Minibinder variants against a DUF4314 domain-containing protein

The target is a DUF4314 domain-containing protein from Streptomycetaceae.

Target sequence: MEPEFSVGDRIKVVLCTDEHDPIPAGATGTVTHWNPHPLVRQLGIAWDAPHAHRRLMLTLVGDGDRVARL

Starting binder sequence: MTIAIPITENQARRMIEFLQREAAEGKKEGSDPMVIRALEILIRLLQEFLREGRSEQVFDRSIPRLVRKVFKNVLRIVREAEAQ

Backbone model:
Amino acid sequence: MEPEFSVGDRIKVVLCTDEHDPIPAGATGTVTHWNPHPLVRQLGIAWDAPHAHRRLMLTLVGDGDRVARL
Amino acid sequence: MTIAIPITENQARRMIEFLQREAAEGKKEGSDPMVIRALEILIRLLQEFLREGRSEQVFDRSIPRLVRKVFKNVLRIVREAEAQ
Repeated sequence: MEPEFSVGDRIKVVLCTDEHDPIPAGATGTVTHWNPHPLVRQLGIAWDAPHAHRRLMLTLVGDGDRVARL
Repeated sequence: MTIAIPITENQARRMIEFLQREAAEGKKEGSDPMVIRALEILIRLLQEFLREGRSEQVFDRSIPRLVRKVFKNVLRIVREAEAQ
């Protein structure tokens, strides 16, 4: 029984659908938090430069955000 | 910035029923308190929507992103059920 994401996993943004200030595709970071709840699927990320100041968490549901593992 | 999303009275009632069931099951199963809180906030917003007779649910910057995203996901589920 392995979680879909673990703290420390490396990811790259494929798509961010945030209406306010989306993280651009190609941005990378390290997973700091994963909530697998089916309505949420929230991924907290420590973003690499130049996005290290960003605090946006991703939501991987429906037409939501998408990432790829590195 | 402010986002307004049109929903019908019937959609709002179906969303409340869905969210209430999810919150009750989440509490029983020990789901993340942050998720449960987001579900409860949404239920309250939708109950206010119905009480005030609105045609759009409004989200401004004071509403957490998680709440807005869960709203959109649940609305999609309800709309898909209507379209069958």

Every structure and every change in binding described here is a prediction, and none has been measured.

Round 1. Two mutations go into the binder's third helix, R to P at position 65 and N to V at position 73, and predicted affinity falls. In the starting design, binder R65 forms salt bridges with target D18 and D65, rests against L56 and hydrogen bonds to the M57 backbone, while binder N73 touches target V61. The variant cannot be placed reliably on the target. Proline removes the charge and tends to disrupt helices, a plausible cause, though the two mutations are not tested separately.

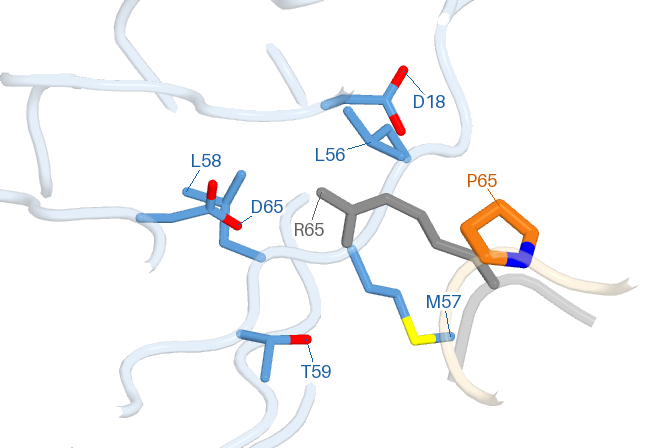
R to P at binder position 65, with the old side chain in gray, the new one in orange and target residues including D18, L56, M57 and D65 in blue. The close-ups each come from a single predicted structure, whose polar contacts are dashed; the description keeps to bonds found in a majority of the models.

Round 2. Changing F to L at position 18 and R to D at position 68 is predicted to weaken binding. Binder F18, in the first helix, lies against target L39, and binder R68, in the third, pairs with target E19. No dependable binding geometry emerges for the variant. An aspartate facing that glutamate could turn attraction into repulsion, but the smaller side chain at 18 may also matter.

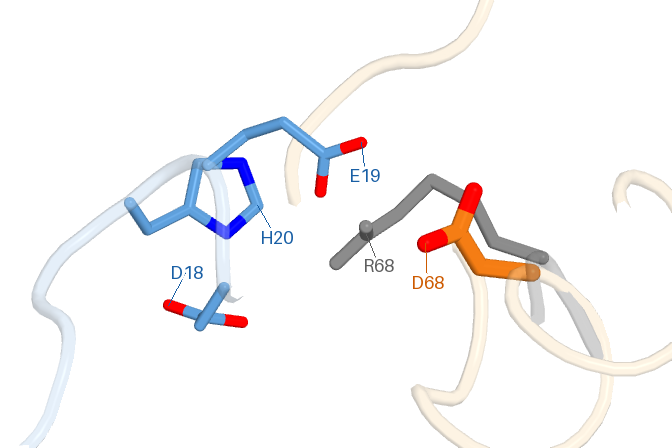
R to D at binder position 68, overlaid on the earlier design's pose, with target D18, E19 and H20.

Round 3. With F to W at position 18 and R to S at position 65, predicted affinity falls. The variant's placement is uncertain, so only the old contacts offer clues. Serine is neutral and too short to replace arginine's salt bridges to target D18 and D65, and tryptophan adds bulk beside target L39. Either could be responsible, and the starting design remains the best so far.

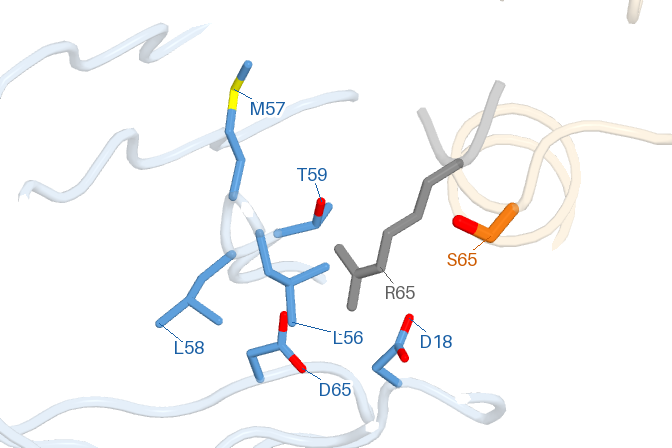
R to S at binder position 65, near target D18, L56, M57 and D65.

Round 4. The mutations are L to F at position 39 and K to S at position 69, and predicted affinity rises sharply. Binder L39, in the second helix, only grazes target L39, whereas the phenylalanine sits against both that leucine and target H37. In the third helix, binder S69 keeps the lysine's contact with target T59 and adds a hydrogen bond to it. A ring that fills more space and a short polar side chain may both help, but their shares cannot be separated. Both mutations are carried forward.

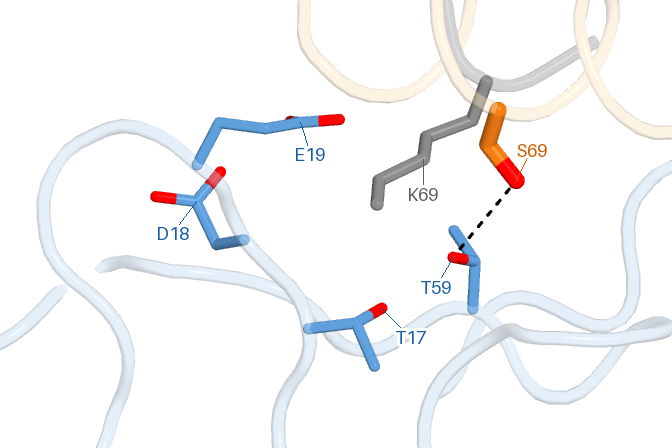
K to S at binder position 69, with target T17, D18, E19 and T59.

Round 5. Together, I to Y at position 3 and V to W at position 70 are predicted to weaken binding greatly. In the best design so far, binder I3, in the first strand, touches target E19, and binder V70, in the third helix, brushes target L39 and V40. The variant has no trustworthy modelled interface. The larger aromatic side chains may crowd the target or disturb the binder's own fold.

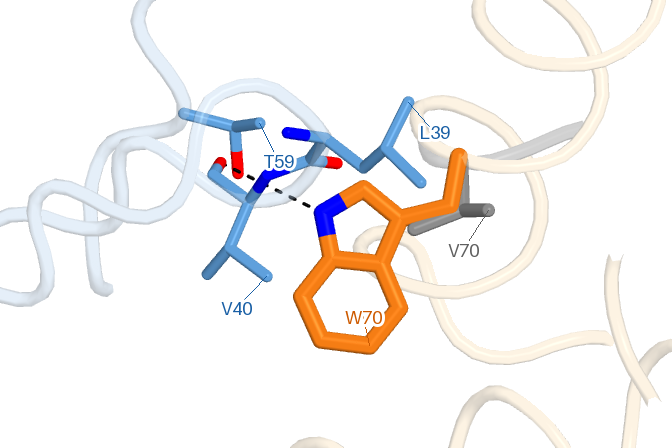
V to W at binder position 70, beside target L39, V40 and T59.

Round 6. A single loop mutation, R to N at position 61, is predicted to weaken binding. Binder R61 lies against target H20, while the asparagine scarcely reaches it. The likely explanation is length: arginine can extend from the loop to meet the histidine ring, and a short amide offers less surface at that distance.

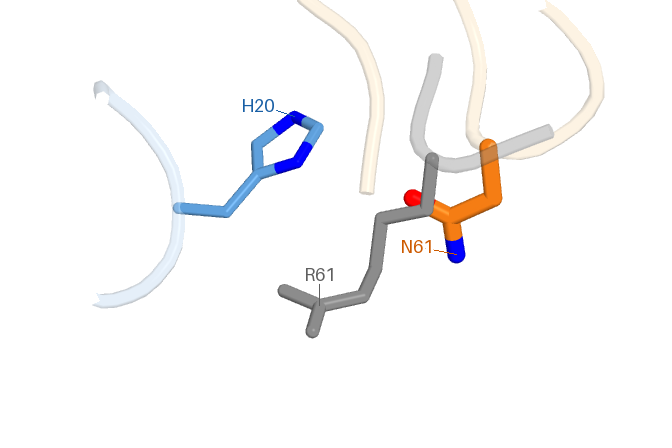
R to N at binder position 61, with target H20.

Round 7. This round combines F to L at position 18 with S to E at position 31, and predicted affinity rises. Binder S31, in a loop, has no consistent partner, but E31 hydrogen bonds to target N35. Binder L18 retains only a trace of the phenylalanine's contact with target L39. Elsewhere, binder E22 gains a hydrogen bond to target H37, and binder F39 reaches target V40. Binder D32 loses its hydrogen bond to target N35, and binder V35 and L66 lose contact with target H37 and V40, respectively. The new hydrogen bonds may outweigh these losses, though neither mutation can be credited alone. That leucine is tolerated here also casts suspicion on the aspartate in round 2, although the backgrounds differ. Both mutations are kept.

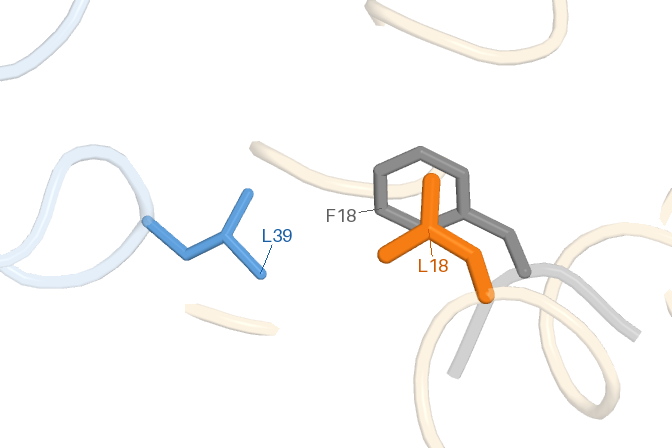
F to L at binder position 18, with target L39.

Round 8. For S to N at position 69, predicted affinity falls steeply. Serine and asparagine both touch target T59 and hydrogen bond to it, so the contacts do not explain the difference. The site may simply suit a small side chain, which would also fit the gain when lysine gives way to serine in round 4.

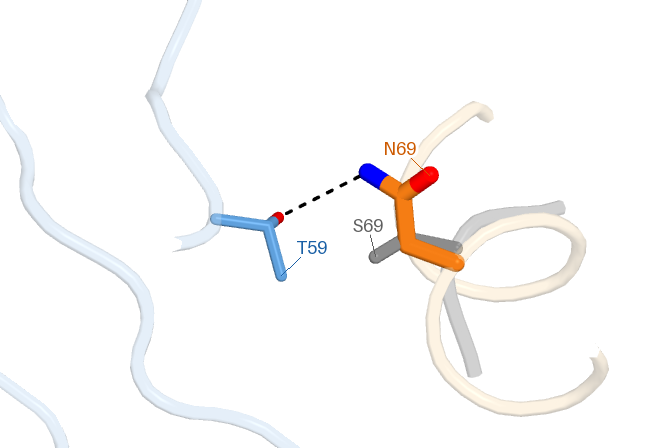
S to N at binder position 69, with target T59.

Round 9. Mutating R to K at position 61 and R to I at position 68 is predicted to weaken binding substantially. In the best design so far, binder R61 rests on target H20, and binder R68 forms salt bridges with target D18 and E19. Neither replacement holds a steady contact, and added packing between binder E22 and target H37 does not appear to compensate. Lysine keeps the charge yet loses the histidine, suggesting that this contact depends on arginine's reach or flat guanidinium group.

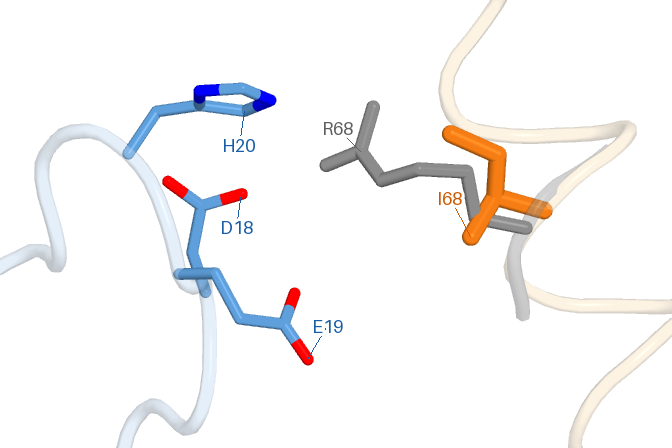
R to I at binder position 68, near target D18, E19 and H20.

Round 10. The only mutation is F to N at position 39, and predicted affinity falls by a wide margin. Binder F39 spans target H37, L39 and V40, and with asparagine there the complex can no longer be modelled with confidence. A small polar amide is probably a poor cover for this largely nonpolar loop, which supports a role for the phenylalanine in the gain of round 4.

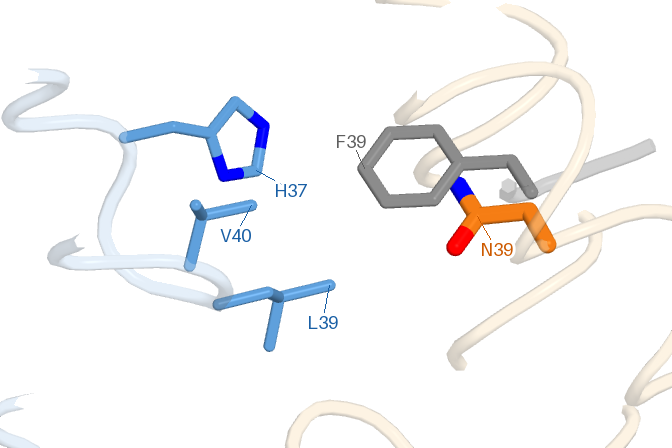
F to N at binder position 39, facing target H37, L39 and V40.

Round 11. In the third helix, N to T at position 73 is predicted to strengthen binding. Binder N73 touches target V61 and hydrogen bonds to the backbone of target L39. Threonine gives up that bond and nestles against both residues. Its methyl group may suit a spot between leucine and valine better than an amide does, so a hydrogen bond is not always the more valuable contact. T73 joins the best design so far.

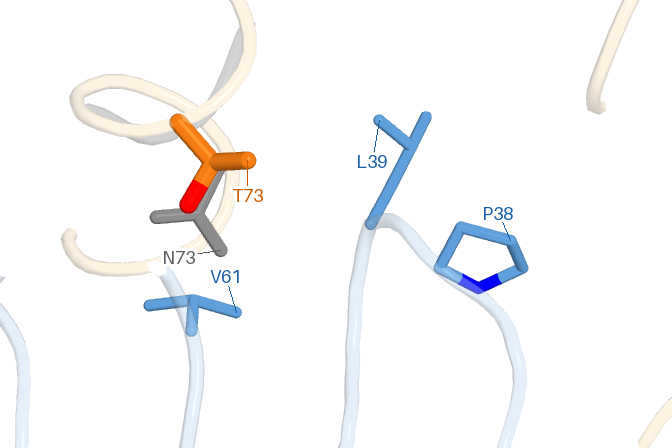
N to T at binder position 73, with target P38, L39 and V61.

Round 12. With R to Y at position 76, farther along the same helix, predicted affinity falls sharply. Binder R76 only skims target V61, G62 and D63, while the tyrosine makes firmer contact with V61, so direct contacts do not account for the loss. One possibility is that arginine supplies a longer-range attraction to target D63 and nearby acidic residues.

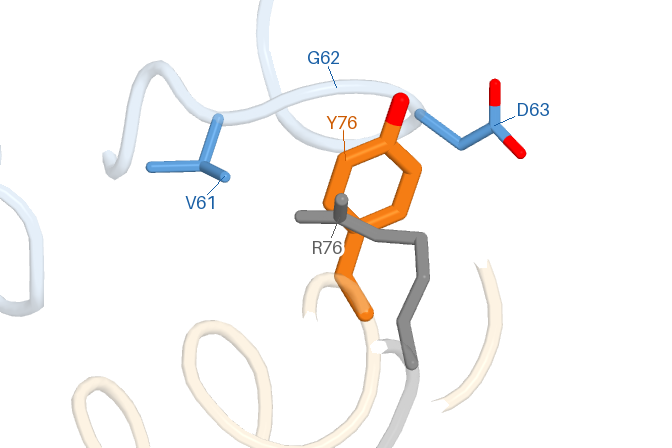
R to Y at binder position 76, beside target V61, G62 and D63.

Round 13. The pair D to S at position 32 and K to L at position 72 is predicted to weaken binding markedly. Binder position 32, in a loop, has only a glancing contact with target N35 either way, and loses a similarly faint one with target H33. The clearer change is in the third helix, where binder K72 forms a salt bridge with target E19 and leucine finds no lasting partner. That lost charge pair is the likelier cause, though it is not isolated here.

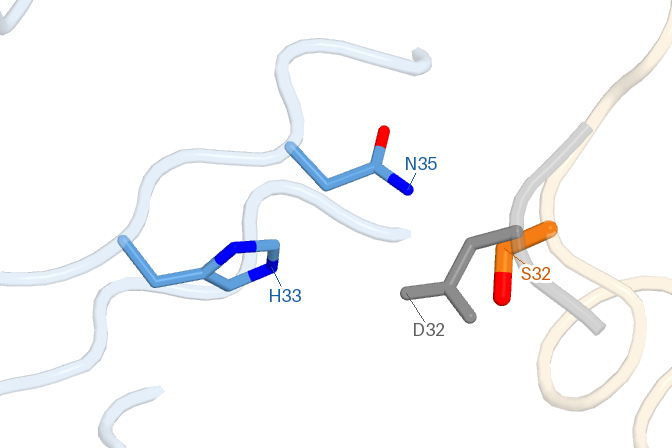
D to S at binder position 32, with target H33 and N35.

Round 14. After E to Q at position 31 and R to V at position 65, predicted affinity falls far below that of the best design so far. Binder Q31 preserves the hydrogen bond to target N35. Binder V65, however, hardly reaches target D18 and loses arginine's links to target L56, M57 and D65. Binder R68 also loses its salt bridge to target D18. The contacts point to position 65, in line with rounds 1 and 3, although each of these variants carries a second mutation.

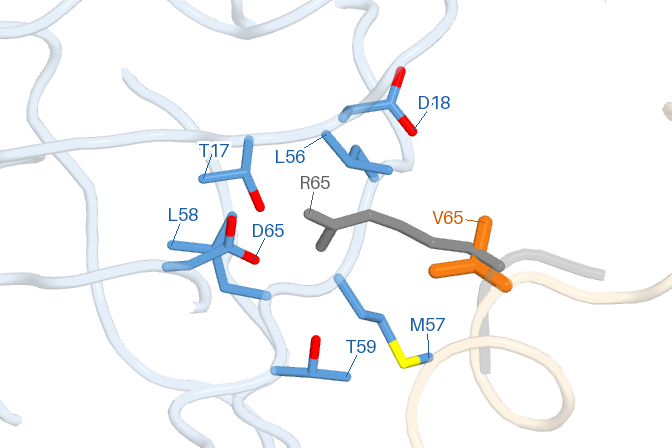
R to V at binder position 65, near target D18, L56, M57 and D65.

Round 15. Changing M to K at position 1 and V to L at position 35 is predicted to weaken binding. Binder M1 lightly touches target E19 and H20, and lysine holds neither. In the second helix, binder L35 keeps valine's contact with target V40 and adds target H37. Binder L66 and V70 now also meet target V40, but binder F39 loses it. The larger leucine may displace the phenylalanine, though the contacts do not settle the cause.

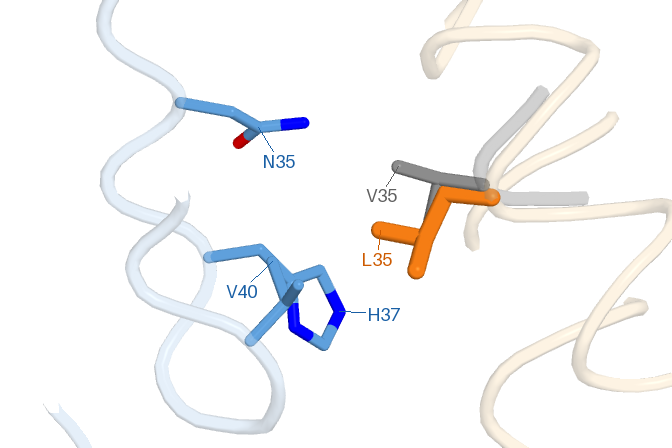
V to L at binder position 35, with target N35, H37 and V40.

Round 16. The mutation is K to D at position 72, and predicted affinity falls. The salt bridge from binder K72 to target E19 disappears, and aspartate makes no stable contact in its place. Binder R68 also loses its pairing with target D18, while binder R65 gains a hydrogen bond to target T59. Together with round 13, this suggests that position 72 needs a positive charge opposite the target's acidic loop.

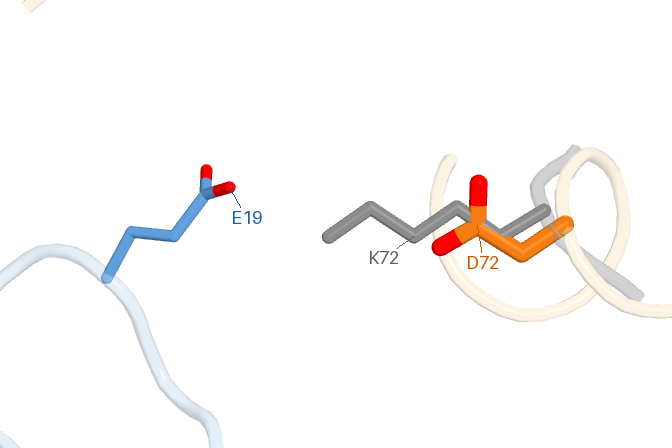
K to D at binder position 72, with target E19.

The best design overall is the variant from round 11, with a predicted affinity far above that of the start and a confidently modelled interface. It carries F to L at position 18, S to E at position 31, L to F at position 39, K to S at position 69 and N to T at position 73.

Final binder sequence: MTIAIPITENQARRMIELLQREAAEGKKEGEDPMVIRAFEILIRLLQEFLREGRSEQVFDRSIPRLVRSVFKTVLRIVREAEAQ

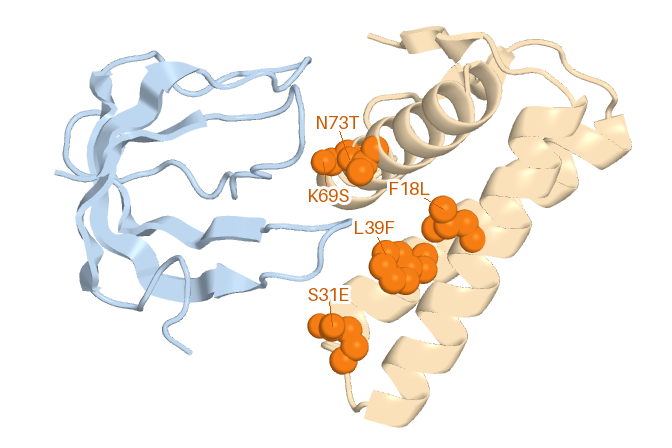
The whole final complex, with the target in pale blue, the binder in pale orange and the side chains that differ from the start as orange spheres.

The predictions favor a binder that meets the target's acidic residues with long, positively charged side chains. Binder R65 pairs with target D18 and D65, binder R68 with target D18 and E19, and binder K72 with target E19. Arginine is also preferred at binder position 61, against target H20, and at position 76, despite its slight direct contact.

Around target H37, L39, V40 and V61, the predictions favor close nonpolar packing, with phenylalanine at binder position 39 and threonine at 73. Opposite target T59, they favor a small hydroxyl side chain, serine, at binder position 69. Hydrogen bonds from binder E22 to target H37 and from binder E31 to target N35 complete the modelled interface, though neither is tested alone.

The changes to avoid are removing or reversing the positive charges at binder positions 65, 68, 72 and 76, shortening R61, and placing asparagine at 39 or 69. Extra bulk at binder positions 3, 35 and 70 also looks unfavorable, although that evidence comes only from paired mutations.